Side-chain replacements in an antibody Fv against a Rieske domain protein

The starting design is an antibody Fv modelled on a Rieske domain-containing protein from the Terrabacteria group. Every structure and binding effect described here comes from computation, not from experiment.

Target sequence: MSWTKVLSVDSLAPGARQVVKVGENSILLINNNGQFHAVGNRCPHLKLSMTKGQITEDGAIVCPWHRSSFDLCSGAVKDWITWPPVVNKAMAAVSQPQALPVYPLRIEDGSIWIDA

Starting Fv: VH: QVQLPESGPRLVKPSETLSLTCSVSGESIDDGGYMWTWIRQHPGKGLEWIGNIFYFGLTIYSPSLKTRLTISIDTSKNQFYLRLNSATAADTAVYYCARSAFRMNENQAASYVMDVWGQGTTVTVSS VL: DIVMTQSPLSLPVTPGEPASISCRSSQSLLYSDGGYYLDWYLQKPGQSPQLLIYLASNRFSGVPDRFSGSGSGTYFTLKISRVEAEDVGVYYCMQTVELPLTFGQGTKVEIK

The predicted pose of the binder on its target:
């Protein structure tokens, strides 16, 4: 694991997000009202993109596909496969809840650095 | 353009296995945004849902058919399959394959909907 | 099983006039997300079915705006504001809220 410069901090405005790649990792950078997060861009369930995931008032990101939700700070599962009807039950029966990866993030000299 | 031609024997004897292939062209079958679906239409009747499969092999079956039913997928051939054991005359139908796609609306409600259908193939179960 | 009952089963129409098809379910199609999980399909003569409406009221891409869906709970309606000759065929409603997924028996729309 090593620190990689990935983006200028000024290019990620409040409320904005951007996908970056560090090695083989697809990472979603989020500026949540001045708080920066780096999380896995692939939902743990089907590895589908988290890019359009909504952020809740209590600081979770919700997978747009099947509405698993994860704490932005820890990546801990809050809800697992709650949607849509029928499909959610079939998928939950054969899967174990998995946390969303969270990457250490540092801002130095106007740049965002990630330890991935 | 995505196409889903069905193929397989058009005549099946009672007690034998009904086997069909859906060949997907114009896109890759290994997309997590899709389920791959079998539907049938009985003579003079409406549509009946049979089951779905995801590219990674998870199936959802009609409970009334589940004990005789196997749906499988081969992503390397871009195909998915229907096997229905112990066929009877009641299994005579036009069989369709379909793509069930995840669709989101303006209010971020979403569902899987059958947005692409095959042409259908008639299978007759008769002595 | 959720039984889907369509009315009428046969609907003769005159081009240029409105048409309406109803679909009644034996149980509510509401899910905890506030959505009604009912879709409408059209099977034109000699063709495979095609999607018209999903989640009760959402018109699928490329479907003409003369088609609209509405309803809630156990009662849903598909309307055609001005029927065209190309709208003939069998219309099916389908619920996706509970296994098994079930269709209505169909409404055949044909020109008088």

Residues are numbered sequentially along each chain, not by an antibody numbering scheme. Antibody residues are marked VH or VL, and all others belong to the target.

The Fv sits mainly on a target loop running from Thr82 to Val86 and on the helix that follows. The VL loops meet Trp83, Pro85 and Val86, while CDR-H1 and CDR-H2 cover Val87, Ala90, Met91 and Val94 in the helix. CDR-H3 reaches both Trp83 and a neighboring stretch from Trp65 to Arg67. Each mutant is made from the best design so far, called the reference, and compared with it.

Mutant 1. VL p.Tyr37His alters a CDR-L1 tyrosine that hydrogen-bonds to Trp83 and rests against Pro85. Predicted affinity decreases relative to the reference, and the replacement is set aside. The mutant cannot be placed reliably on the target, so its contacts are unknown. Histidine is shorter than tyrosine and may be unable to reach both partners.

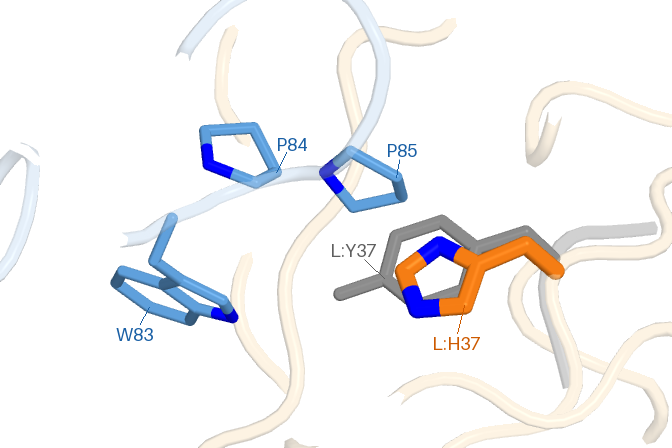
VL p.Tyr37His beside Trp83, Pro84 and Pro85, with the old side chain in gray, the new one in orange and target residues in blue. In every panel, a dashed line is a polar contact in that particular model; the text goes by what most predictions agree on, which may be fewer bonds.

Mutant 2. VH p.Gln108Ser shortens a CDR-H3 residue whose backbone hydrogen-bonds to Arg67. Given this replacement, the Fv is expected to bind no differently, so the reference stands. Serine makes the same bond, as is reasonable for a contact formed by the main chain.

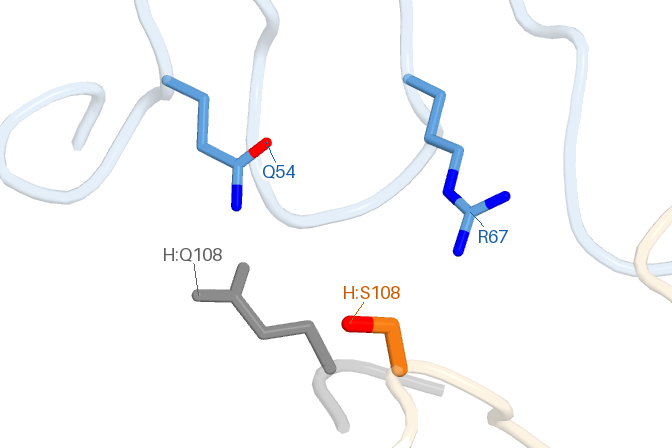
VH p.Gln108Ser near Gln54 and Arg67.

Mutant 3. VH p.Phe102Glu puts an acid in place of a CDR-H3 ring that lies against Trp65 and Trp83. This variant is one to drop, as it is predicted to bind worse. No dependable binding arrangement emerges. Glutamate probably fails to supply the broad surface that suits the tryptophans, and its charge would be costly to shield from water.

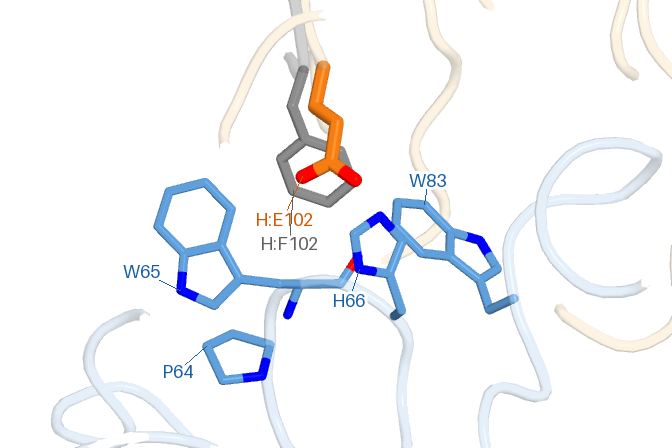
VH p.Phe102Glu among Pro64, Trp65, His66 and Trp83.

Mutant 4. Consider VH p.Gln108Tyr, which places a large ring on the residue whose backbone bonds to Arg67. It tends to leave predicted binding alone and is not retained. The backbone bond again survives. With serine and tyrosine both tolerated, side-chain size seems to matter little here.

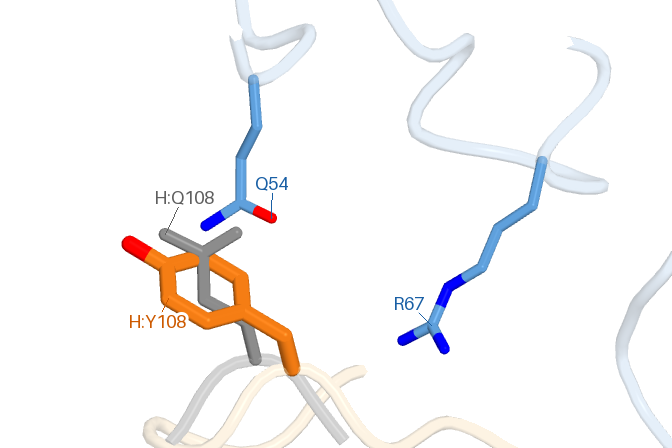
VH p.Gln108Tyr near Gln54 and Arg67.

Mutant 5. VL p.Tyr31His changes a CDR-L1 tyrosine that contacts Trp83 and Pro85 and hydrogen-bonds to Asn88 and the backbone of Thr82. As a result, predicted affinity is neither gained nor lost, and the reference is unchanged. Histidine keeps only the Pro85 contact, which suggests that the tyrosine's hydrogen bonds add little overall. Such bonds can merely substitute for ones made with water.

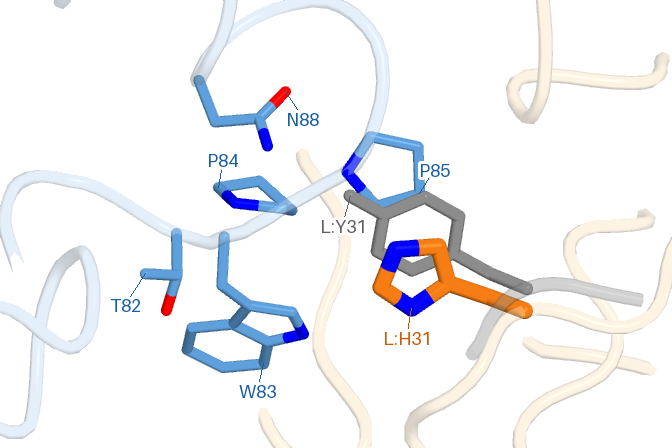
VL p.Tyr31His beside Thr82, Trp83, Pro85 and Asn88.

Mutant 6. VL p.Tyr31Gln swaps that same tyrosine, with its links to Thr82, Trp83, Pro85 and Asn88, for a flexible amide. Edited this way, the Fv is expected to bind about as strongly, and the tyrosine stays. Glutamine touches Trp83 and Pro85 without the hydrogen bonds, while VH Phe102 loses contact with Trp83 and VL Val97 with Pro85. An aromatic ring appears unnecessary at this position.

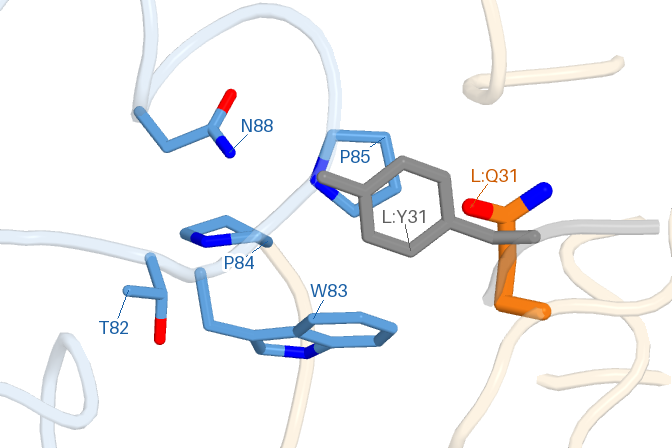
VL p.Tyr31Gln beside Thr82, Trp83, Pro85 and Asn88.

Mutant 7. VL p.Tyr31Val replaces the tyrosine with a small nonpolar side chain that cannot form its bonds to Thr82 and Asn88. Predicted affinity is maintained, and the reference remains in place. Valine meets only Pro85, and VL Val97 again loses its hold on that proline. Every residue tried at VL position 31 touches Pro85, so that modest contact may be all the position needs.

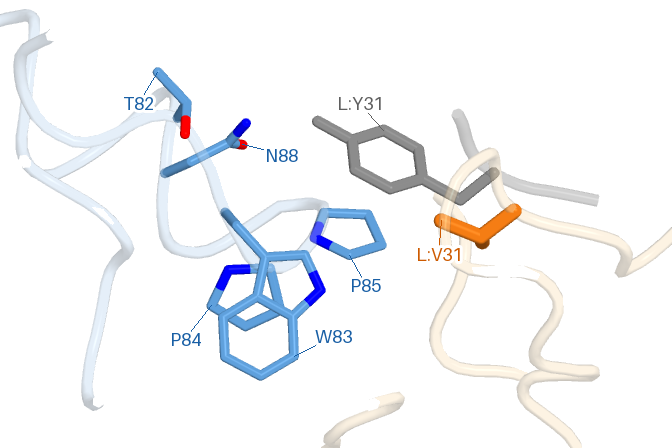
VL p.Tyr31Val beside Thr82, Trp83, Pro85 and Asn88.

Mutant 8. VH p.Phe102Tyr adds a hydroxyl to the ring lying against Trp65 and Trp83. With it, the Fv is predicted to bind better, and this mutant becomes the reference. Tyrosine keeps both tryptophan contacts, touches Pro64 and hydrogen-bonds to the Pro64 backbone. Nearby, VH Tyr112 trades contact with Val87 for Trp83, and VL Asp33 gives up its packing and hydrogen bond with Trp83 to lie against Arg67. The gain plausibly comes from adding a polar anchor while preserving the ring, though these shifts may contribute.

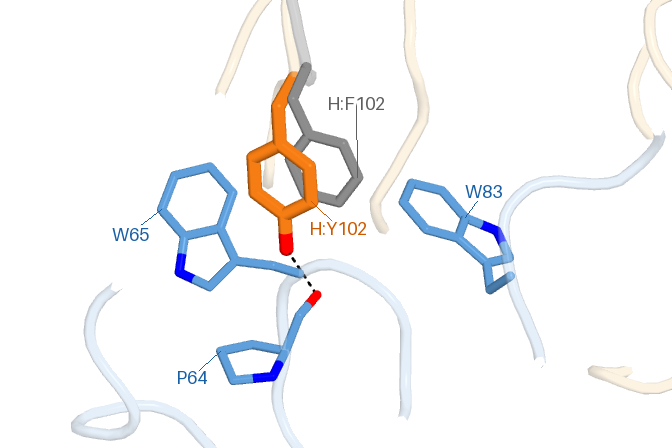
VH p.Phe102Tyr among Pro64, Trp65 and Trp83.

Mutant 9. VH p.Tyr102Arg exchanges the new tyrosine, bonded to Pro64 and nestled against Trp65 and Trp83, for a long basic side chain. This variant is dropped, with binding predicted to be far worse. Its position on the target is too uncertain to read contacts from. Arginine can stack on tryptophan in other settings, but the setbacks with both charges suggest that this site prefers a neutral aromatic ring.

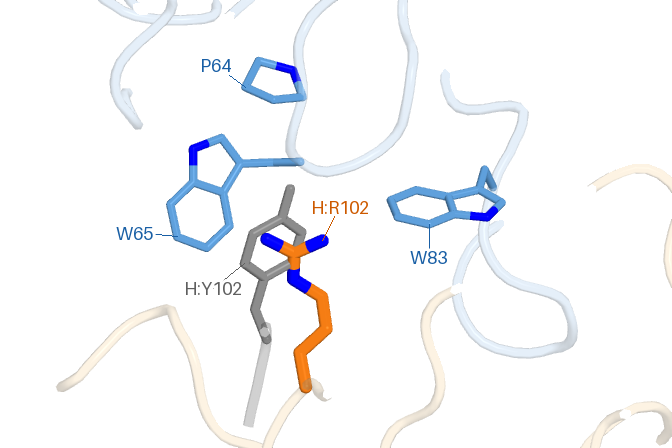
VH p.Tyr102Arg among Pro64, Trp65 and Trp83.

Mutant 10. Take VL p.Glu98Tyr, at a CDR-L3 position that only grazes Val86. It makes little difference to predicted binding and is not carried forward. Tyrosine is just as marginal to Val86, and VH Ile60 loses its contact with Ala90. The side chain probably lies too far out for either charge or bulk to count.

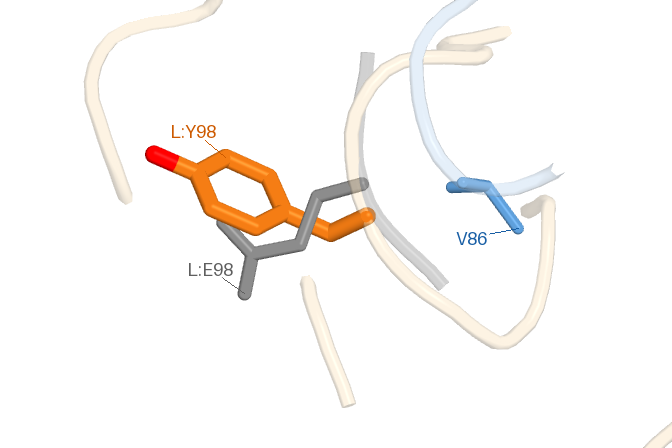
VL p.Glu98Tyr near Val86.

Mutant 11. VH p.Tyr112Phe removes the hydroxyl from a CDR-H3 tyrosine that hydrogen-bonds to His66 and contacts Trp83 and Pro84. Predicted affinity falls as a result, so the tyrosine is kept. Phenylalanine touches Pro84 and Val87 but lacks the His66 bond and the Trp83 contact, and VL Asp33 parts from Arg67. Unlike that of VL Tyr31, this hydroxyl seems to matter, perhaps because it also holds the ring in position.

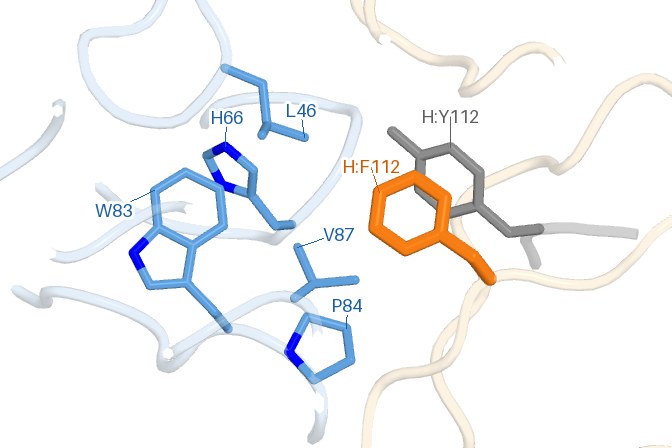
VH p.Tyr112Phe among His66, Trp83, Pro84 and Val87.

Mutant 12. VL p.Val97Met lengthens a CDR-L3 side chain that sits against Pro85. So edited, the Fv is expected to bind far less strongly, and valine stays. The modelling settles on no trustworthy complex. Since mutants 6 and 7 lose the valine's Pro85 contact without evident cost, methionine more likely crowds the site or disturbs the surrounding loops.

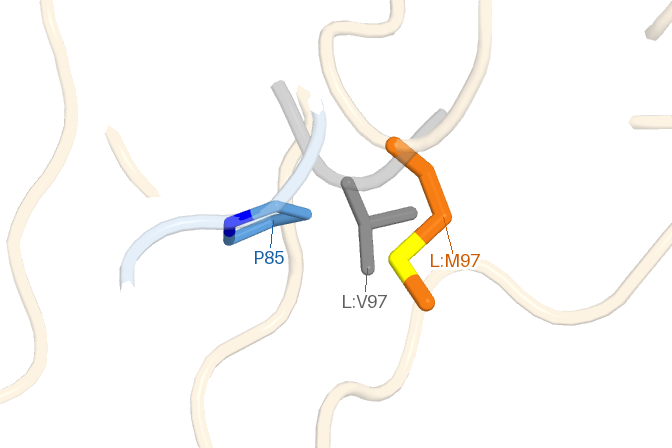
VL p.Val97Met beside Pro85.

Mutant 13. VH p.Gly32Pro changes a CDR-H1 glycine that just brushes Leu46, Leu48 and His66. Predicted affinity increases, making this the new reference. Proline settles against Leu48, providing nonpolar surface that glycine lacks. Its ring also restricts the backbone, which may lessen the cost of ordering the loop on binding.

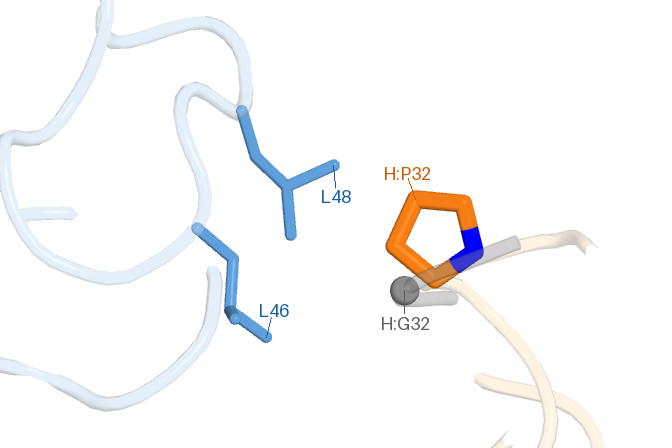
VH p.Gly32Pro near Leu46 and Leu48.

Mutant 14. VH p.Met35Tyr and VH p.Ser111Ala come together, the first at a CDR-H1 methionine that contacts Val87 and the second at a CDR-H3 serine that scarcely reaches Trp83. Given both, the Fv is expected to bind better, and the pair enters the reference. VH Tyr35 still lies against Val87, and VH Ala111 remains at the fringe of Trp83. The contacts do not explain the gain, and neither replacement can be credited alone.

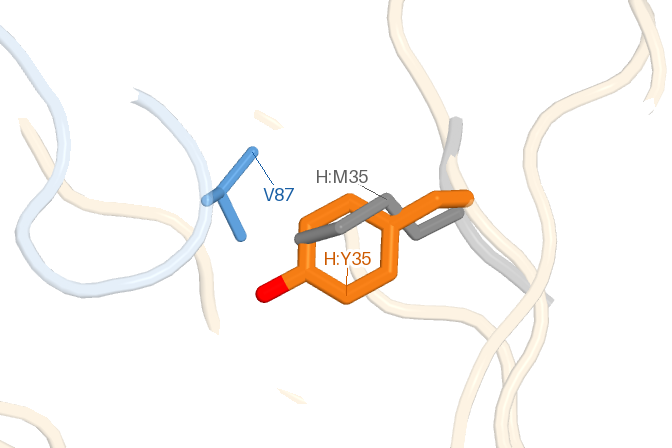
VH p.Met35Tyr beside Val87.

Mutant 15. VL p.Asp33Ser and VL p.Tyr37Gln both alter CDR-L1. In the reference, the aspartate now forms a salt bridge with Arg67, while the tyrosine hydrogen-bonds to Trp83 and rests on Pro85. This variant is predicted to bind worse and is dropped. VL Ser33 has no steady target contact, VL Gln37 keeps only Pro85, and VH Tyr102 and VH Tyr112 both lose contact with Trp83. Contacts gained elsewhere evidently do not compensate: VH Ile60 touches Val86, VH Tyr102 bonds to the Trp65 backbone, and the VH Gln108 backbone bonds to Arg67. The lost salt bridge and the looser grip on Trp83 are both plausible causes, and they cannot be separated here.

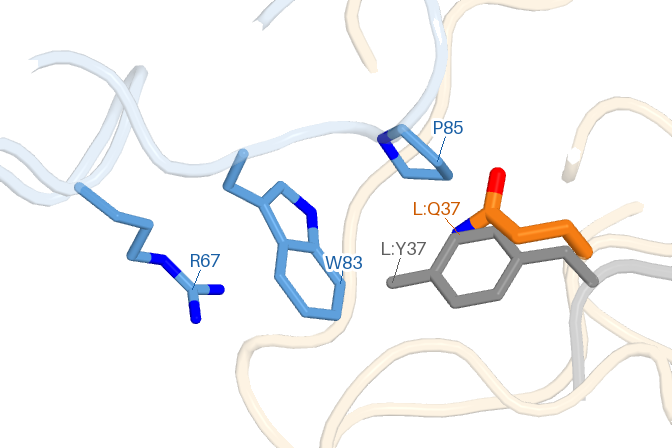
VL p.Tyr37Gln with Arg67, Trp83 and Pro85.

The best design overall is mutant 14, which carries VH p.Gly32Pro, p.Met35Tyr, p.Phe102Tyr and p.Ser111Ala with an unchanged VL. It is predicted to bind far better than the starting Fv, although confidence in its modelled interface is only moderate.

Final Fv: VH: QVQLPESGPRLVKPSETLSLTCSVSGESIDDPGYYWTWIRQHPGKGLEWIGNIFYFGLTIYSPSLKTRLTISIDTSKNQFYLRLNSATAADTAVYYCARSAYRMNENQAAAYVMDVWGQGTTVTVSS VL: DIVMTQSPLSLPVTPGEPASISCRSSQSLLYSDGGYYLDWYLQKPGQSPQLLIYLASNRFSGVPDRFSGSGSGTYFTLKISRVEAEDVGVYYCMQTVELPLTFGQGTKVEIK

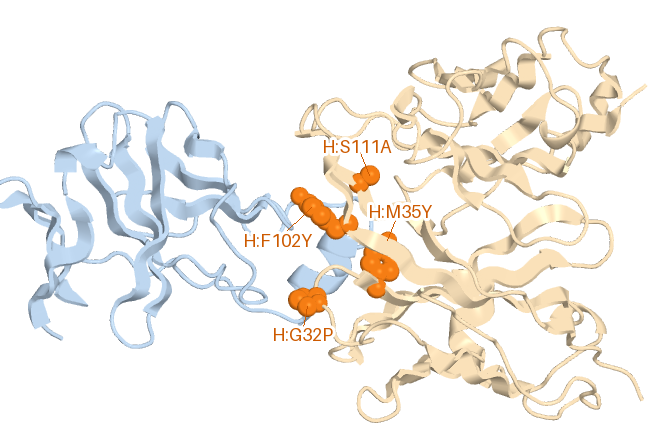
The whole final complex, with the target in pale blue, the Fv in pale orange and the side chains that differ from the start as orange spheres.

For this target, the predictions favor neutral aromatic rings around Trp65 and Trp83, with hydroxyls that find partners. Tyrosine is preferred at VH position 102, where it bonds to the Pro64 backbone, at VH 112, where it bonds to His66, and at VL 37, where it bonds to Trp83. Compact nonpolar residues suit VL 97, with valine beside Pro85, and VH 32, with proline against Leu48. VH Tyr35 and VH Ala111 are supported only as a pair, and VL Asp33 is worth retaining opposite Arg67, though its own contribution is not isolated.

The rest of the modelled interface is largely hydrophobic and untested by replacement. VH Phe54, Leu58 and Ile60 cover the helix, VH Phe56 meets Leu46, VH Ala110 meets Trp83, and VL Leu99 meets Val86. VL positions 31 and 98 and VH position 108 accept the substitutes tried without predicted benefit. The predictions argue against a charge at VH 102, loss of the hydroxyl at VH 112, a shorter side chain at VL 37 and a long one such as methionine at VL 97.